Researcher: The target is a YCII-related domain-containing protein from Alphaproteobacteria.

Target sequence: MPRYMALFVGSPEAFALSGWDKLDDGARKEREIQGMKAWGDWHEQNKSKAADEGGPLGKTKRVDSKGVSDISNNVAGYMIVEADSHDAAAQLFLNHPHFAIFPGDAVEIMPCNPIPRLEDIQ

Starting minibinder: MRRREELEELERLLAAYRWVTQMSYNWVENQSASIDPDDPLIQAALRFAKRLERRYREALEEYERLRRRA

Backbone model:
């Protein structure tokens, strides 16, 4: 079955626009509890589709023609899912708590394309 | 009995807390490579991560209490 990389994206702009810091303490607590329950429920419901359950991603090192440097990007976590199509893989993440409850930005989904075999290139 | 179901639900919840809390701290650390750590946005994101960590500790204490009653 085709595999798709799902990247959990958390942008500084989305966090700032979310209004999270403007919620009162009770509202934040409710959202935190709701969000964690939803995250656990989503994971349990979809674990049979996970080719790699993934995890949080740490600090970013960039390697380019100038060598190694520390940079930031907006990728905060990943997983790999199996689905019948790219659209089907994306549909799995509709209303995901990462952005629907927590002040994340999005989940970005792309196919994990196989490397063409030598006989297929000619 | 509902104890096994309750423990299983808490275990799923704890796994979600570890995932999301670690992701939140990692995000703050990653953004600090380009954004001043004293920036209000970074401080707000750090508060978010610390609140999630507190909720994790509370859930873990509840889980341990329930498990010890067996």

Modeller: All structures and binding effects here are computed predictions, not measurements.

Researcher: By your best estimate, does R47N in the binder strengthen, weaken or preserve binding?

Modeller: Preserves it, by this estimate. R47, on the binder's second helix, forms a salt bridge with the target's D21, while the shorter, neutral asparagine finds no lasting partner. That bridge seems dispensable, but with nothing gained, the starting design stays.

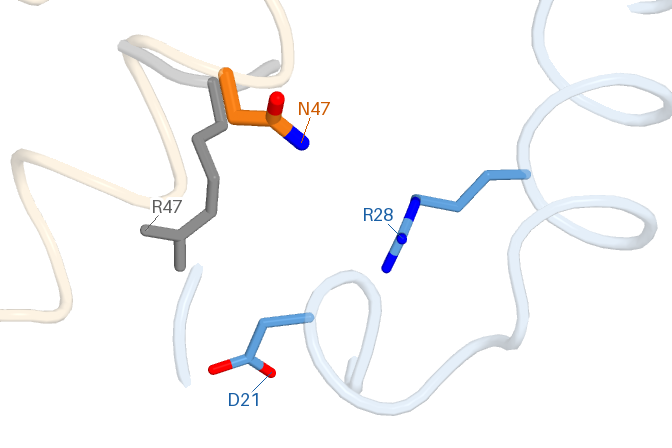
R47N near the target's D21 and R28, with the old side chain gray, the new one orange and target residues blue. In every panel, a dashed line is a polar contact in that particular model; the text goes by what most predictions agree on, which may be fewer bonds.

Researcher: In which direction does A15Y push predicted binding?

Modeller: Upward. Alanine at this first-helix position makes no steady contact, whereas tyrosine reaches the target's H43. The binder's A16 also picks up the target's M36. The added ring contact probably outweighs the polar links lost elsewhere, from binder N30 to the target's T60 backbone and binder R51 to target D25. This becomes the best design so far, and later candidates carry Y15.

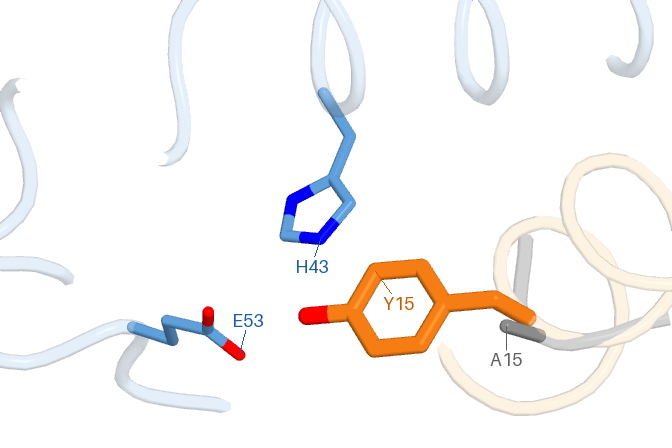
A15Y with the target's H43 and E53.

Researcher: Sort Y17F into a bin: stronger binder, weaker binder, or no change.

Modeller: No change is predicted. Either ring rests against the target's M36 from the first helix, which suggests the hydroxyl adds little. Y17 stays.

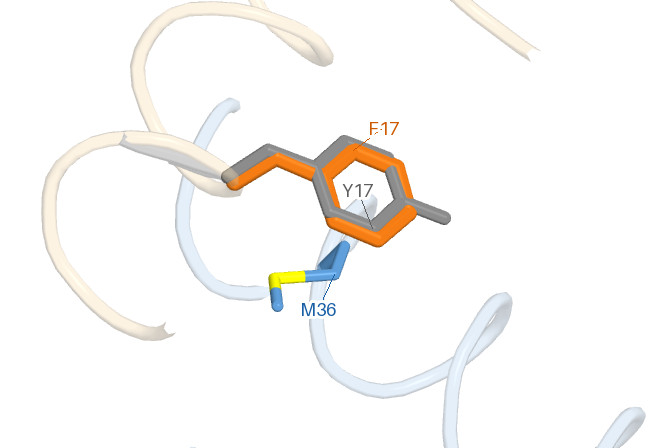
Y17F with the target's M36.

Researcher: How does R51S affect the thermodynamic favourability of binding?

Modeller: It is essentially unaffected in the model. R51, on the second helix, forms a salt bridge with the target's E32 but also lies against the target's positively charged R28. Serine drops both and hydrogen-bonds to E32 instead. Losing an attraction and a repulsion together may even out. R51 is kept.

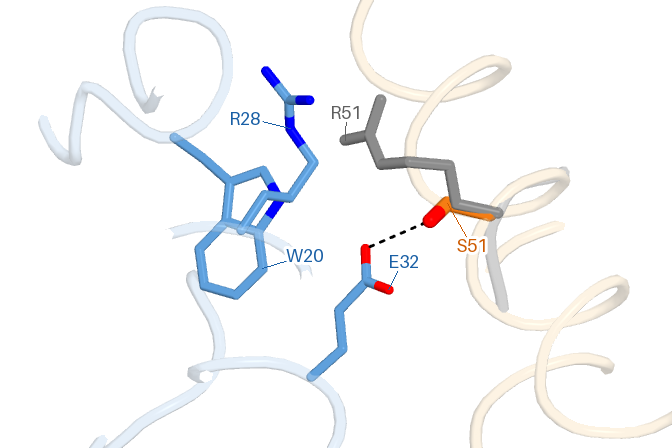
R51S with the target's W20, R28 and E32.

Researcher: Would you estimate that Q31E strengthens, weakens or preserves binding?

Modeller: Weakens, by this estimate. Q31, late in the first helix, touches the target's P12 and hydrogen-bonds to its N74 and the backbone of N73. Glutamate keeps only the P12 contact. It has a similar shape but cannot donate hydrogen bonds as an amide does, which likely explains the loss. Q31 stays.

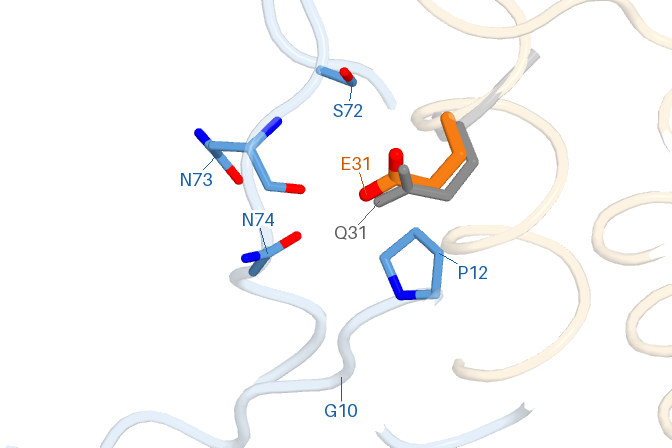
Q31E with the target's P12, N73 and N74.

Researcher: Which way does N30D move binding?

Modeller: Nowhere; predicted binding stays put. N30, on the first helix, touches the target's S72 and hydrogen-bonds to its T60 and N73 backbone. Aspartate keeps these, regains the T60 backbone bond and meets the target's K59. That nearby lysine may help this site accept a negative charge. The extra contacts bring no advantage, so N30 remains.

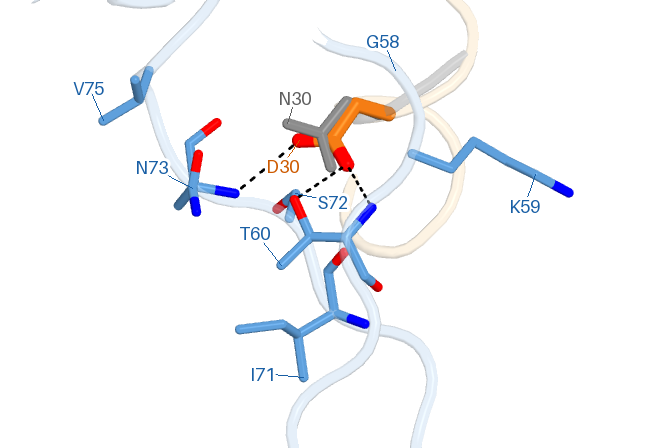
N30D with the target's K59, T60, S72 and N73.

Researcher: Where does N26Q belong: stronger, weaker, or no change?

Modeller: No change, as modelled. Both amides reach from the first helix to the target's L57 and G58, hydrogen-bonding to the L57 backbone. Some contacts shift elsewhere, but this loop appears to accommodate the extra length. N26 is retained.

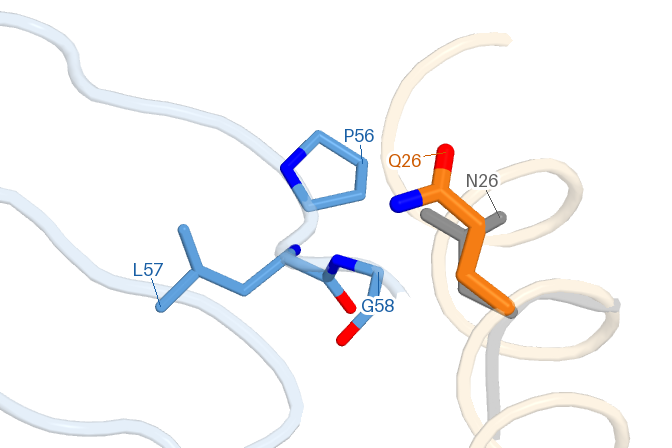
N26Q with the target's P56, L57 and G58.

Researcher: What does A16L do to the favourability of binding?

Modeller: The computed favourability holds level. The binder's A16, in the first helix, sits against the target's M36 and W39; leucine touches W39 and H43 instead. The binder's Y15 loses H43 and hydrogen-bonds to the target's E53, while binder M23 loses W39. The added bulk seems to redistribute contacts without net benefit, so alanine stays.

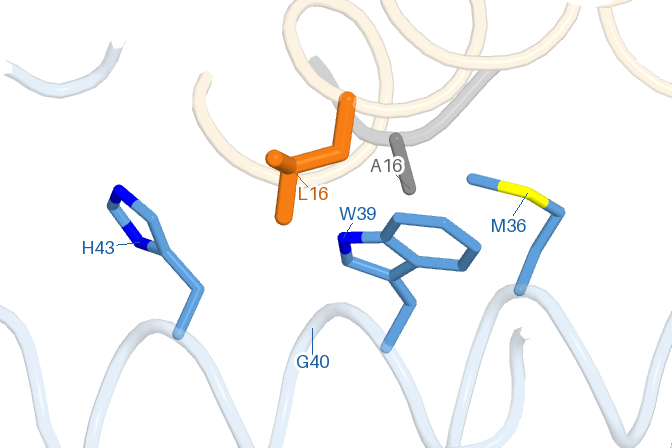
A16L with the target's M36, W39 and H43.

Researcher: What is your estimate for L13N: is binding strengthened, weakened or preserved?

Modeller: Preserved, by this estimate. L13, on the first helix, leans on the target's M36, whereas polar asparagine only grazes M36 and K37. A new salt bridge between the binder's E9 and the target's K37 may compensate, or leucine may contribute little to begin with. The replacement is not adopted.

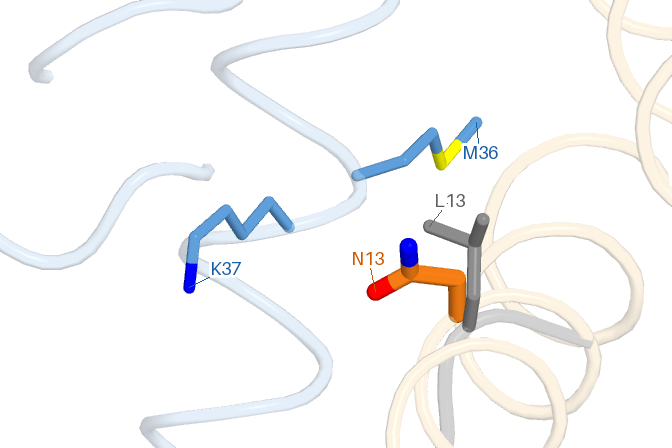
L13N with the target's M36 and K37.

Researcher: In which direction does A33G shift binding?

Modeller: Downward, in the prediction. The methyl group of A33, near the end of the first helix, meets the target's I71. Glycine loses that contact and merely brushes the target's S72. Glycine also tends to loosen helices, so both effects could contribute. A33 stays.

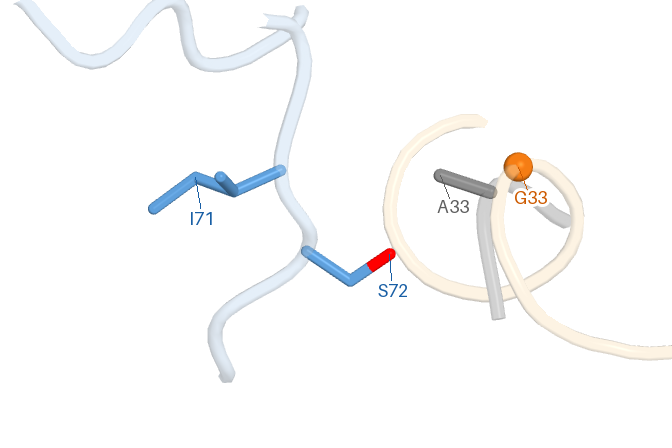
A33G with the target's I71 and S72.

Researcher: Does E29D give a stronger binder, a weaker binder, or no change?

Modeller: No change is expected. Both acidic side chains lie against the target's K59 from the first helix, so length seems to matter little here. E29 is kept.

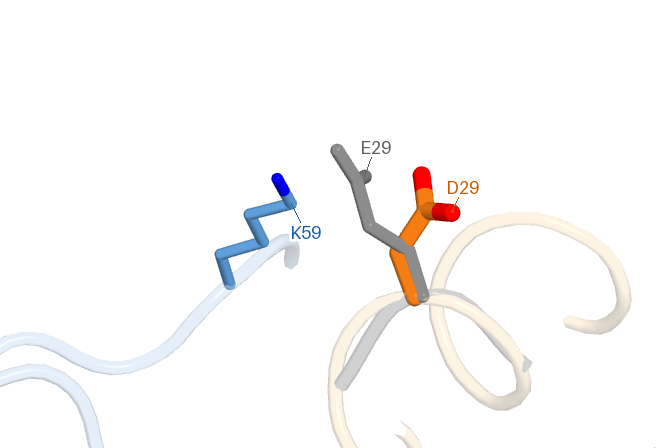
E29D with the target's K59.

Researcher: How does the favourability of binding respond to I35W?

Modeller: It is predicted to be unaffected. I35 sits in the loop between the binder's helices and touches the target's P12. The much larger tryptophan finds no further partner. Nearby, hydrogen bonds are traded: binder N30 gains bonds to the target's T60 and S72, while binder Q31 loses its bond to target N74. I35 remains.

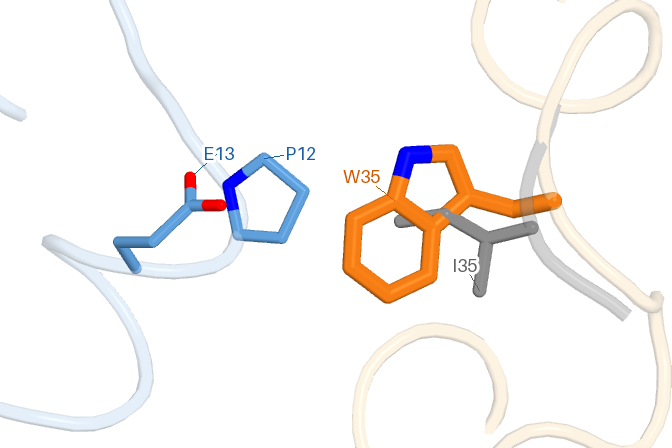
I35W with the target's P12 and E13.

Researcher: By your estimate, will A45S strengthen, weaken or preserve binding?

Modeller: Preserve it, by this estimate. A45, on the second helix, contacts the target's F15, which the more polar serine scarcely reaches. The binder's Q31 and I35 also lose touch with the target's P12. The contacts don't explain why these losses go unpunished. A45 stays.

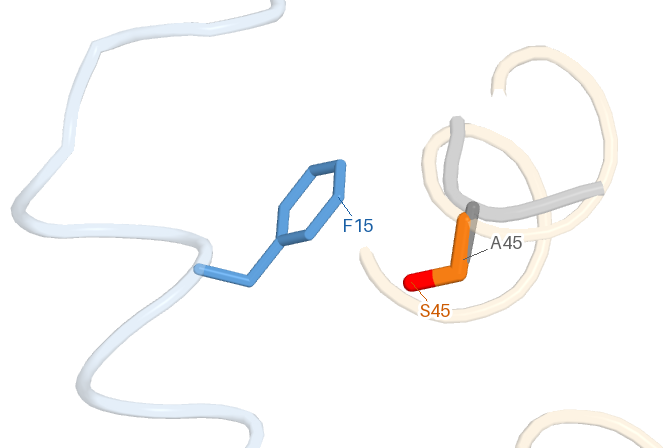
A45S with the target's F15.

Researcher: Which way does M23L push binding?

Modeller: Downward, according to the model. From the first helix, M23 reaches the target's W39, P56, A76 and H98. Leucine keeps P56 and A76 but loses W39 and H98. Both residues are hydrophobic, so the likely issue is shape: long, flexible methionine extends where branched leucine cannot. M23 is retained.

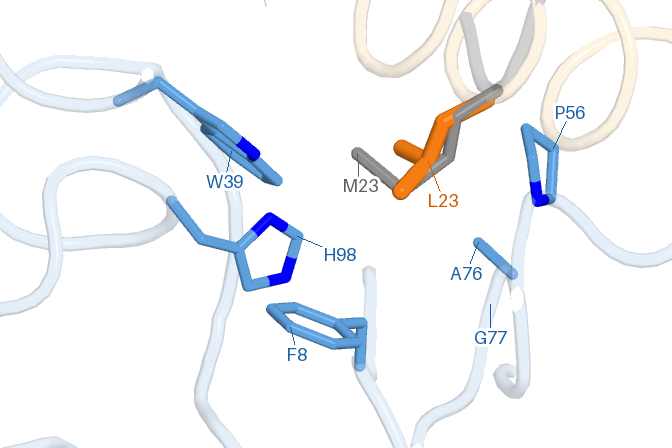
M23L with the target's W39, P56, A76 and H98.

Researcher: Which bin does I35L fall into: stronger, weaker, or no change?

Modeller: No predicted change. Leucine gives up the contact isoleucine makes with the target's P12. Together with the tryptophan candidate, this suggests the loop position contributes little. I35 stays.

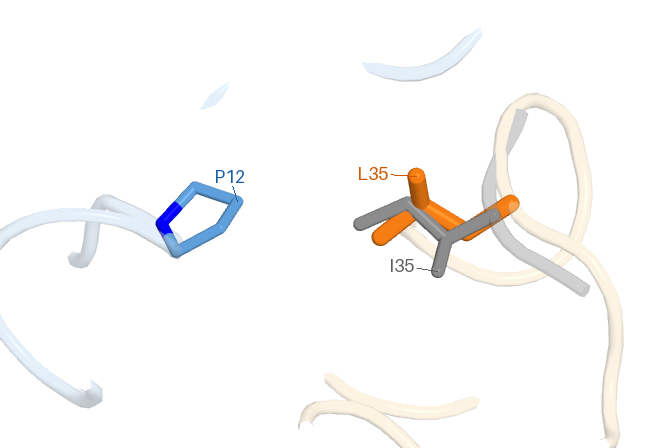
I35L with the target's P12.

Researcher: How is the favourability of binding affected by L13M?

Modeller: It goes up in the prediction. Leucine contacts the target's M36 alone, while methionine also lies along its K37. Since asparagine only skimmed these residues and made no difference, the gain plausibly comes from a longer nonpolar chain settling against both. The binder's R51 and R55 fit less closely against the target's E32, yet this becomes the best design so far.

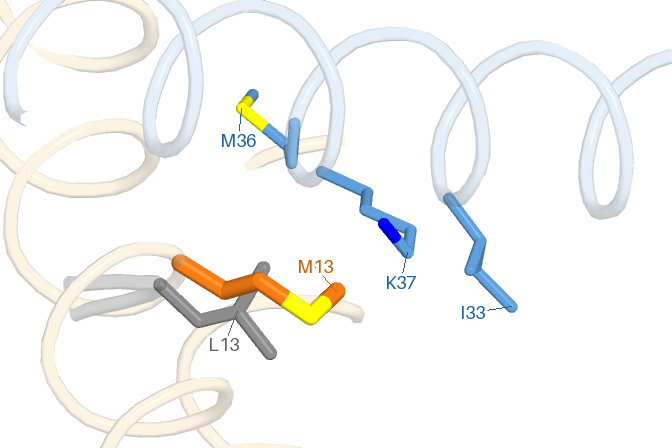
L13M with the target's I33, M36 and K37.

Researcher: Which design is best overall?

Modeller: The one carrying A15Y/L13M, predicted to bind better than the start, with a confidently modelled interface.

Its sequence is: MRRREELEELERMLYAYRWVTQMSYNWVENQSASIDPDDPLIQAALRFAKRLERRYREALEEYERLRRRA

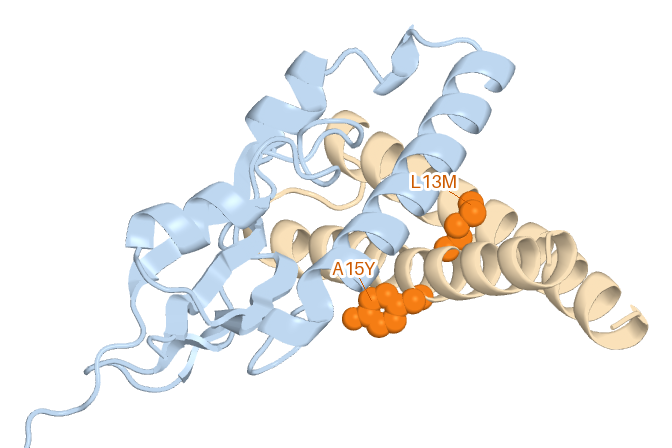
The final complex, with the target pale blue, the binder pale orange and the side chains that differ from the start as orange spheres.

Researcher: What does this target want from a binder?

Modeller: The predictions favor a first helix with long methionines at 13, against the target's M36 and K37, and at 23, reaching its W39 and H98. They also favor tyrosine at 15 beside the target's H43, an amide at 31 for its N73 and N74, and alanine at 33 against its I71.

The binder's W19, V20, W27 and F48 make broad nonpolar contacts, though no candidate tests them. Binder positions 26 and 30 hydrogen-bond to target loops and accept similar polar side chains. Positions 16, 17, 29, 35, 45, 47 and 51 tolerate the replacements tried, without predicted gain.

The changes to avoid, by these predictions, are glutamate at 31, glycine at 33 and leucine at 23: each looks conservative but removes a specific contact.